Designing a minibinder against a bacterial adhesin

Our target is a bacterial adhesin, or possibly one domain of it. The site we are looking at combines a helical stretch rich in glutamate with strands that display aromatic and other hydrophobic side chains.

Here is the target: MFNVTEAAQSEVAEYFKENELKPIRVFLHQGCGGPQIALAVDEKRDDDSIYEFAGVEYVIEKDFLNHAQPIEVDFQAMAGFTVTSNLQLSPGGGCGGCGSSDSCCS

And here is the starting binder, 64 residues long: SSSKSKEELEREFLIKAQAIVQLLRYSKSKDEIKEEIRKEYEKYVEKAGEENPELLAIALSLVD

Structure prediction before any mutation:
């Protein structure tokens, strides 16, 4: 299951009013603080599930969607786009607070 | 139309700049993203009727 809030839909639609319409990929990005779900403009691929909101296509690799669902994309003025999911992705929950001297998030 | 305050126009610009950075940072260079932000800044200047160099600098810092 995949959903996009009205706030996120509006912001994405605003971007594409003046830019070439392209799909938005939802994917897992390995950042310095651990894995996180990110957004990027990209093209559709054979392994994607495709969703459409407000005339914008969202693409998500099928295997990723199956593990991460339900996924929800939101937008907040100070935080920008935020994504919530069923994945356990938080390095701040157990790793960062007490034993950070080694690579506890690996 | 209702008159928008200068503060509202600034907020709208920064919101758009933030969204631009998030959507493009994995597919475009920093210079390309900054150029998109400058395009949004020109629209802000047309709406506000004045330049705001500090606002532009804040938005460009989102890329760096």
């Amino acid at each position: 299951m995949f959903n996009v809030t009205e706030a996120a839909q509006s912001e994405v639609a605003e971007y594409f009013k003046e830019n070439e319409l392209k799909p938005i990929r939802v994917f897992l990005h390995q950042g310095c603080g651990g894995p996180q779900i990110a957004l990027a403009v990209d093209e559709k691929r054979d392994d994607d599930s495709i969703y459409e909101f407000a005339g914008v296509e969202y693409v998500i690799e099928k295997d990723f969607l199956n593990h991460a669902q339900p996924i929800e994309v939101d937008f907040q003025a100070m935080a920008g786009f935020t994504v919530t999911s069923n994945l356990q992705l938080s390095p701040g929950g157990g790793c960062g607070g007490c034993g950070s001297s080694d690579s506890c998030c690996s | 139309s209702s008159s928008k305050s200068k503060e509202e126009l600034e907020r709208e610009f920064l919101i758009k700049a933030q969204a631009i950075v998030q959507l493009l940072r994995y597919s475009k260079s920093k210079d390309e993203i900054k150029e998109e932000i400058r395009k949004e800044y020109e629209k802000y200047v047309e709406k506000a009727g004045e330049e705001n160099p500090e606002l532009l600098a804040i938005a460009l810092s989102l890329v760096d």

Every structure and every effect on binding here is a computed estimate, plausible but never measured.

At the start, the binder's first helix lies across the site, the following loop reaches the strands, and the second helix sits near target Glu18. Each step mutates the working design, meaning the best one so far.

1. We begin with binder Glu40 to Ala, Lys43 to Arg and Glu51 to Pro. Glu40 sits near the like charge of target Glu18, Lys43 forms a salt bridge with it, and Glu51, in a loop, has no lasting contact. Introduced into this binder, the set is predicted to be neutral for binding, so we leave it. Ala40 removes the like charge and Arg43 keeps the bridge, to no evident net benefit.

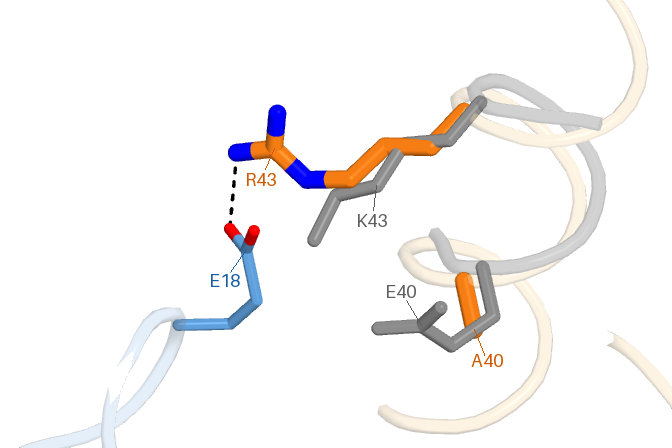
Binder Lys43 to Arg and Glu40 to Ala beside target Glu18, with old side chains gray, new ones orange and target residues blue. Throughout, dashed lines are the polar contacts of just the one model drawn; a bond that most other predictions lack is treated as absent in the text.

2. Next come Ile15 to Ser, Leu23 to Phe and Lys43 to His. In the first helix, Ile15 rests on target Phe75 and Ala77, while Leu23 touches target Tyr15 and Phe81 and shares a backbone hydrogen bond with Val41. Lys43 pairs with target Glu18. Assuming the binder acquires these mutations, we expect a less stable complex. The binder cannot be placed reliably; disturbed hydrophobic packing is one possible cause.

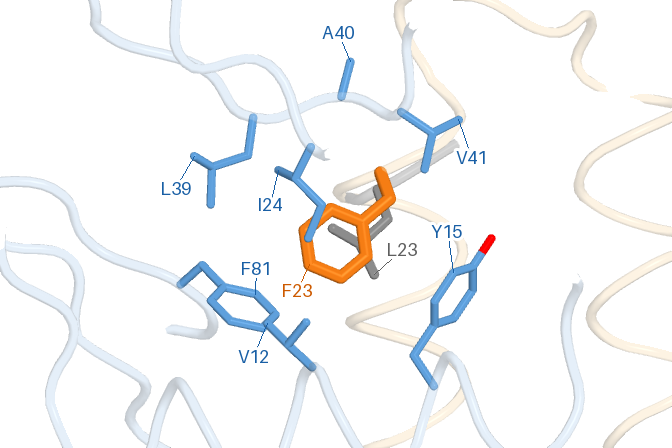
Binder Leu23 to Phe among target Tyr15, Leu39, Val41 and Phe81.

3. Now take Leu23 to Ala alone, changing the side chain that meets target Tyr15 and Phe81. For this mutation, predicted binding is far lower, and no dependable arrangement emerges. Alanine has the same backbone groups for hydrogen bonding, so the loss probably comes from removing leucine's hydrophobic bulk.

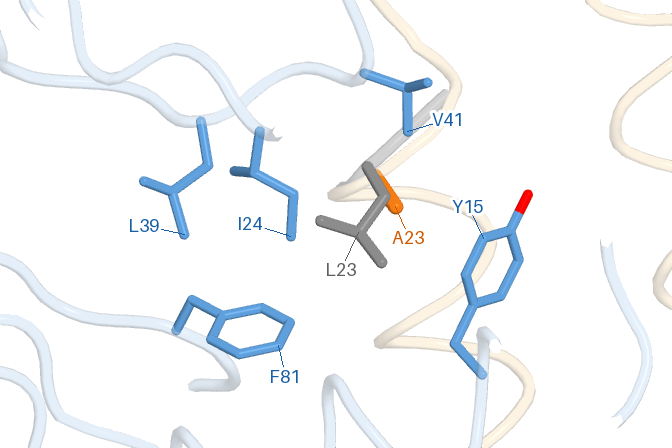
Binder Leu23 to Ala, overlaid on the earlier pose, with target Tyr15, Leu39 and Phe81.

4. We try Ile15 to Thr, Leu23 to Ile, Tyr26 to Asn and Lys43 to Asn. To the positions from step 2, this adds the loop tyrosine, which lies against target Phe27, His29, Ala38 and Ala40. The mutations leave us with a weaker predicted binder, uncertainly positioned. Smaller polar residues would cover the strands less well, though we cannot single out a culprit.

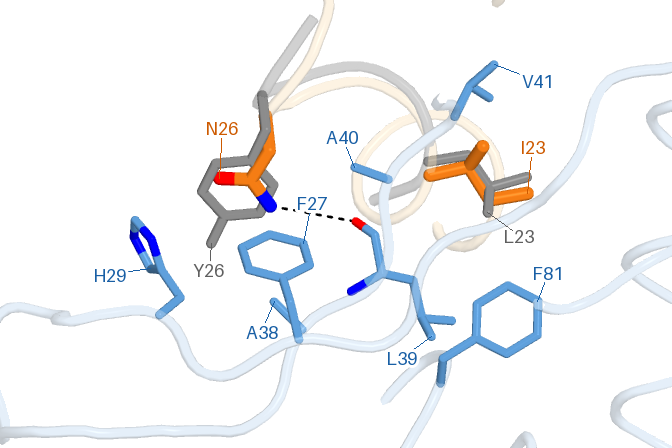
Binder Leu23 to Ile and Tyr26 to Asn, with target Phe27, His29, Leu39 and Phe81.

5. Consider Ile20 to Asp, where the first helix leans on target Tyr15. In this binder, it is a neutral change for modelled binding, and we keep isoleucine. Asp20 hydrogen bonds to Tyr15, and binder Leu23 picks up target Leu39. The new contacts may simply offset the lost packing.

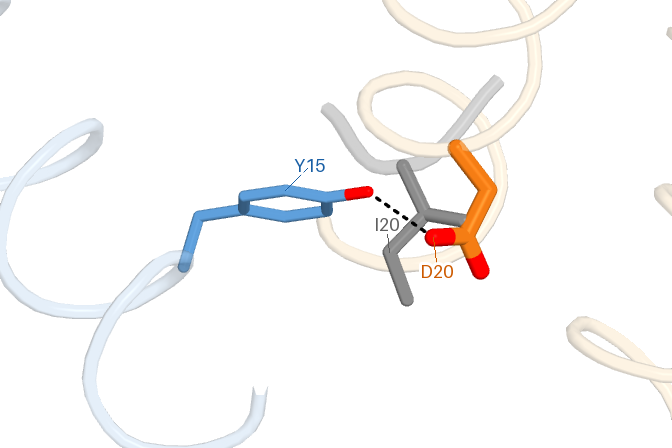
Binder Ile20 to Asp beside target Tyr15.

6. Here we have Lys16 to Arg, Ser27 to Asn and Lys28 to Tyr. Lys16 forms a salt bridge with target Glu14; in the loop, Ser27 grazes target Val41 and Lys28 has no regular partner. With these mutations, the complex is predicted to be more stable, and this becomes the working design. Arg16 bridges to target Glu11 as well as Glu14, Asn27 hydrogen bonds to the Val41 backbone, and Tyr28 rests on Val41 while hydrogen bonding to target Lys22. Arginine's broad charged group suits neighboring carboxylates, and the loop looks better anchored, but the credit belongs to the set.

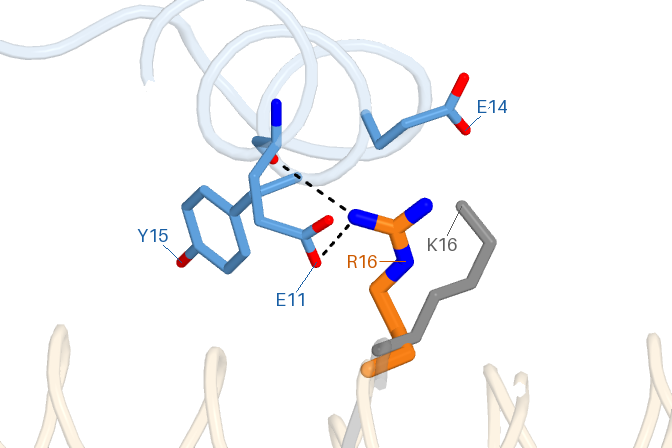
Binder Lys16 to Arg, with target Glu11, Glu14 and Tyr15.

7. Gln18 to Met changes a first-helix residue that makes no sustained contact. Computed binding to the target is steady, and we do not adopt the mutation. Methionine finds no partner either, which probably explains the indifference.

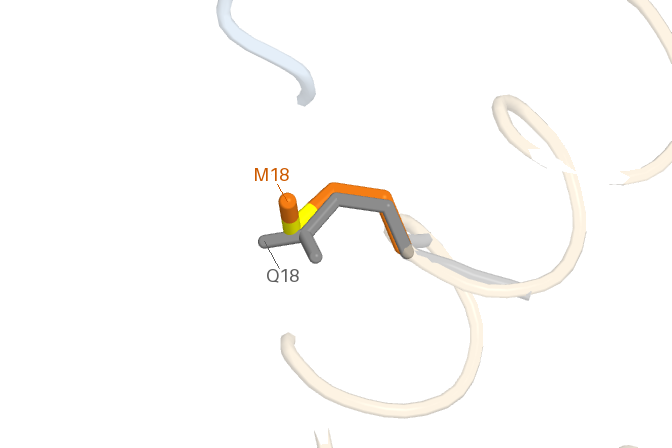
Binder Gln18 to Met, with no target residue close enough to draw.

8. Gln18 to Met returns with Glu36 to Asp and Glu40 to Ala in the second helix, and Val63 to Ala in the third. Only Glu36 engages the target, through a hydrogen bond to Asn19. These mutations leave a stronger predicted binder, and we carry all four forward. Asp36 now hydrogen bonds to target Tyr15, which also gains packing from binder Ile20; the other mutated residues stay out of contact. The shorter acid may fit better beside that tyrosine, but it is never tested alone.

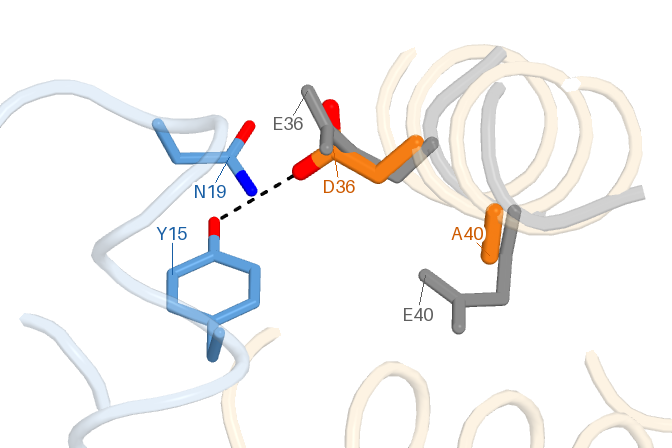
Binder Glu36 to Asp and Glu40 to Ala, with target Tyr15 and Asn19.

9. What about Asn27 to Tyr, at the loop residue that bonds to the backbone of target Val41? Introduced here, it is a large setback for predicted binding, and the binder's placement becomes unreliable. Presumably the bulky ring cannot reproduce the small amide's hydrogen bond in that space.

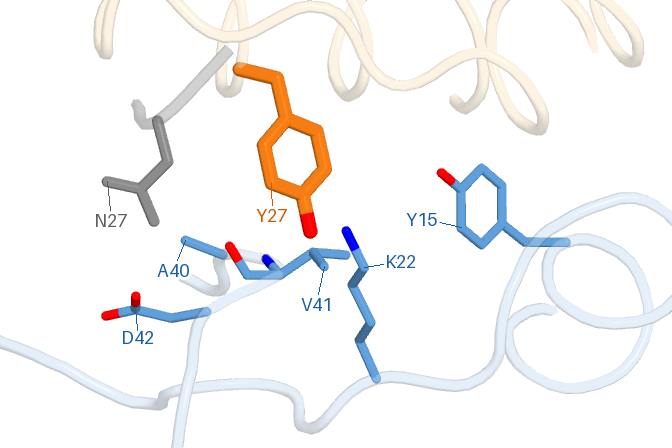
Binder Asn27 to Tyr, overlaid on the earlier pose, near target Lys22, Val41 and Asp42.

10. Now we combine Arg16 to Met, Leu23 to Arg, Leu24 to Pro and Tyr28 to Met. Arg16 pairs with target Glu11 and Glu14, the leucines together cover target Tyr15, Leu39, Val41 and Phe81, and Tyr28 meets target Lys22 and Val41. Should the binder acquire these, we expect a far less stable complex. No trustworthy pose results. A buried charge and a proline within a helix are both plausible causes.

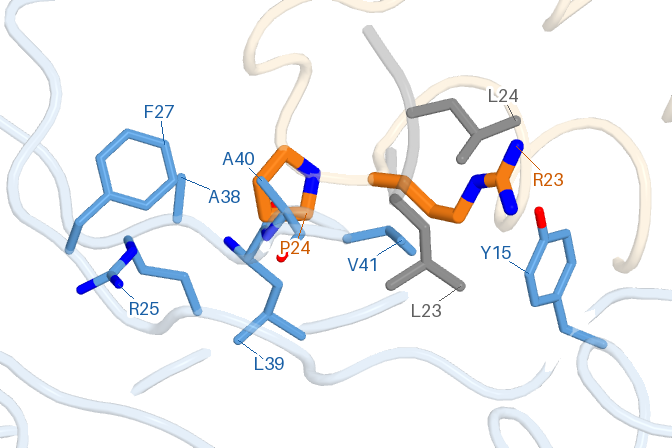
Binder Leu23 to Arg and Leu24 to Pro, overlaid on the earlier pose, with target Tyr15, Leu39 and Val41.

11. Arg16 to Tyr, Leu23 to Arg and Tyr26 to Gln alter the residues facing, respectively, the target's glutamates, its patch around Phe81, and its Phe27 and His29. For this combination, modelled binding is far lower. The new contacts are too uncertain to read, but losing salt bridges and hydrophobic cover together is likely to be costly.

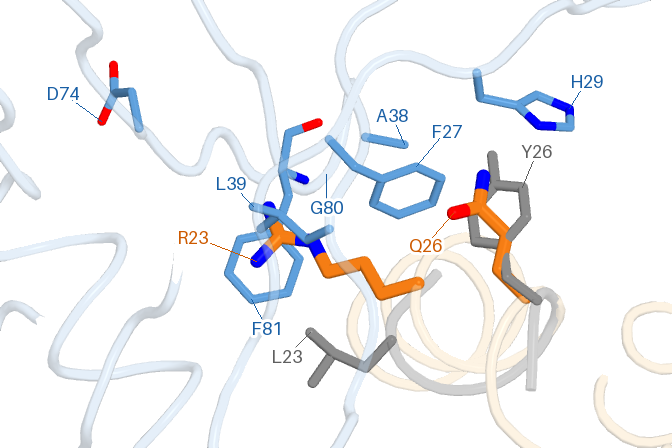
Binder Leu23 to Arg and Tyr26 to Gln, overlaid on the earlier pose, with target Phe27, His29 and Phe81.

12. We turn to Arg16 to His, Ala19 to Arg, Gln22 to Trp and Tyr28 to Glu. Arg16 and Tyr28 have the partners we saw in step 10. Ala19 nestles against target Glu11 and Phe75, and Gln22 lies on target Gly80 and Phe81, bonding to the latter's backbone. The mutations leave a much weaker predicted binder. Arg19 does bridge to Glu11, and Trp22 meets Phe75 and Phe81, but His16 only brushes the target and Glu28 loses touch. Binder Ile15 also loses its packing, and Asp36 its hydrogen bond. The larger side chains may be pushing the helix out of place.

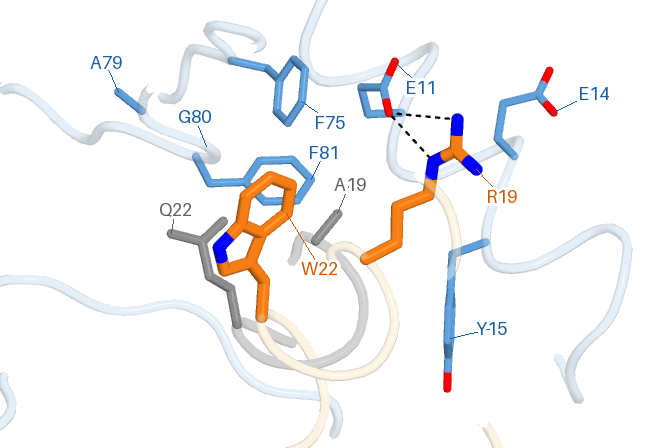
Binder Gln22 to Trp and Ala19 to Arg, with target Glu11, Tyr15, Phe75 and Phe81.

13. Next are Leu23 to Tyr, Tyr28 to Arg and Lys39 to Tyr. Leu23 fills the hydrophobic patch, Tyr28 touches target Lys22 and Val41, and Lys39, in the second helix, hydrogen bonds to target Asn19. With these in place, the modelled complex is far less stable and has no well-defined geometry. Tyrosine may fit the leucine's space poorly, and Arg28 may repel Lys22.

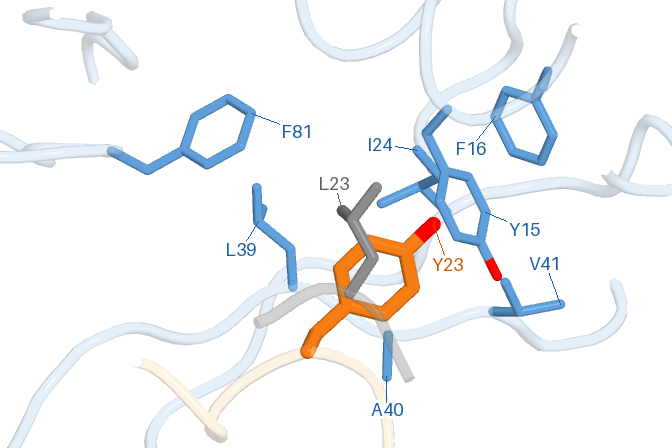
Binder Leu23 to Tyr among target Tyr15, Leu39, Val41 and Phe81.

14. Ser2 to His lies near the binder's amino terminus, with no persistent target contact. For this mutation, predicted binding is higher, and it joins the working design. Histidine makes no persistent contact either, so the contacts do not explain the gain.

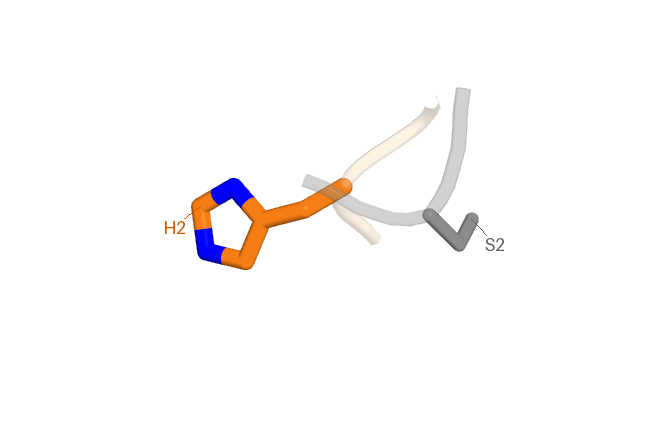
Binder Ser2 to His, with no target residue near enough to show.

15. Take Ile20 to Pro, Gln22 to Arg, Asn27 to Val and Tyr28 to Phe. Ile20 touches target Tyr15, while the others hydrogen bond to target Phe81, Val41 and Lys22, respectively. The set leaves a far weaker predicted binder, with no reliable placement. Proline may distort the helix, and valine and phenylalanine side chains cannot supply the loop's hydrogen bonds.

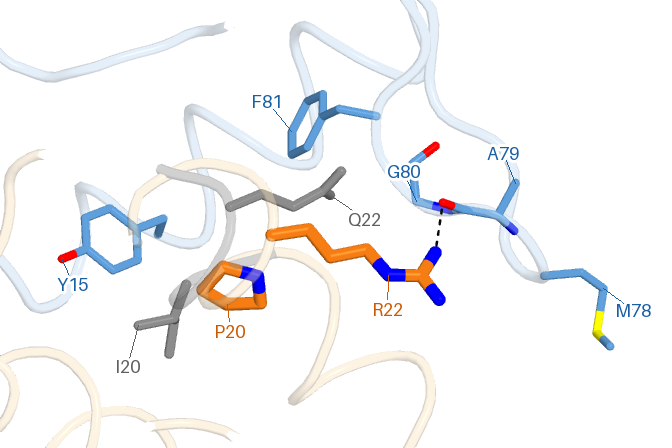
Binder Gln22 to Arg and Ile20 to Pro, with target Tyr15, Gly80 and Phe81.

16. Arg25 to Pro changes the end of the first helix, at a residue with no regular target partner. Introduced into this binder, it is a major setback for computed binding, and the pose is left in doubt. Lost contacts cannot explain this. Proline restricts the backbone and lacks an amide hydrogen, so it probably disturbs the turn between binder Leu23 and Tyr26.

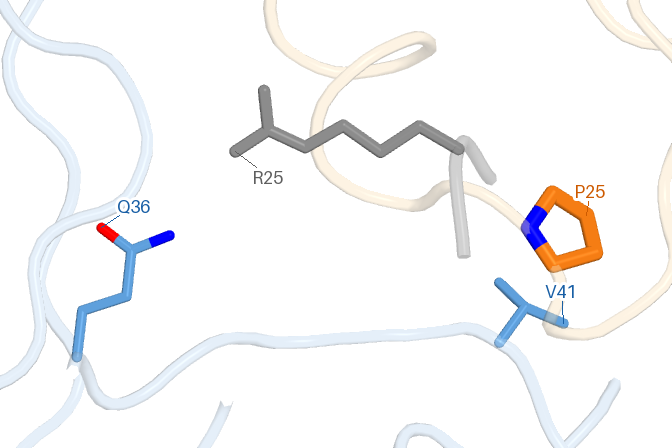
Binder Arg25 to Pro, overlaid on the earlier pose, near target Gln36 and Val41.

17. We revisit Lys43 to Arg, now alone; the lysine lies against target Glu18 in a salt bridge. Assuming the binder acquires it, we expect a more stable complex, and we keep the mutation. Arg43 bridges to the same glutamate, perhaps with better geometry, though the contacts show no clear gain. The tie in step 1 involves other mutations and an earlier design, so context may matter.

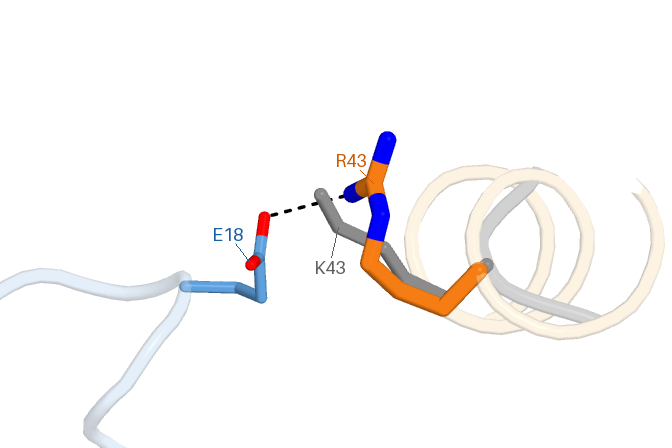
Binder Lys43 to Arg beside target Glu18.

18. Lys34 to Arg makes the same exchange at a second-helix position that does not engage the target. Predicted binding holds steady, and the working design keeps lysine. Arg34 preserves the charge and finds no partner, so presumably little changes.

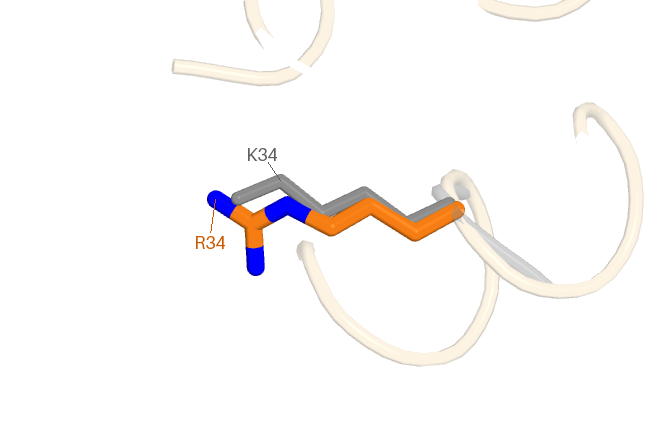
Binder Lys34 to Arg, with no target residue close enough to draw.

Our best design is therefore the one from step 17, predicted to bind far better than the start, with a confidently modelled interface. It carries Ser2 to His, Lys16 to Arg, Gln18 to Met, Ser27 to Asn, Lys28 to Tyr, Glu36 to Asp, Glu40 to Ala, Lys43 to Arg and Val63 to Ala.

Here is its sequence: SHSKSKEELEREFLIRAMAIVQLLRYNYSKDEIKEDIRKAYERYVEKAGEENPELLAIALSLAD

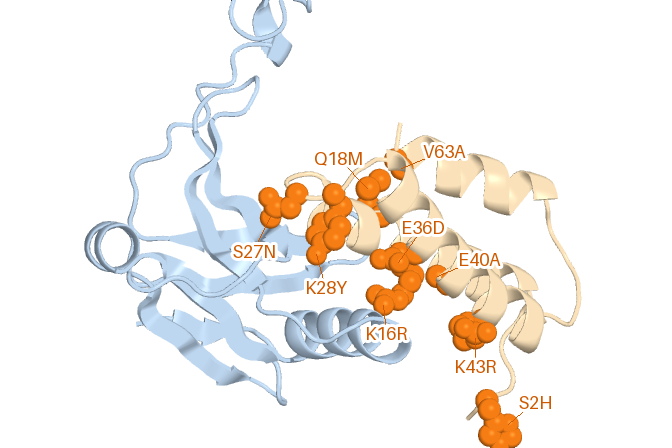
The whole final complex, with the target pale blue, the binder pale orange and side chains that differ from the start as orange spheres.

So what does this target want? The predictions favor a hydrophobic center, with binder Leu23 against target Tyr15, Leu39 and Phe81. Around it, the binder's Ile15, small Ala19, Leu24 and aromatic Tyr26 extend the packing, while position 20 accepts isoleucine or aspartate. The favored design offers amides, Gln22 and Asn27, to the target's backbone, and Tyr28 to target Lys22 and Val41. Along the polar edge, it places Arg16 by target Glu11 and Glu14, Asp36 by Tyr15, Lys39 by Asn19, and Arg43 by Glu18.

The clearest things to avoid in the binder, each predicted to be harmful alone, are alanine at 23, proline at 25 and tyrosine at 27. Other replacements for Leu23, other prolines in the first helix, small polar residues at 26 and bulky ones at 19 and 22 also look unfavorable, although we see those only in combination.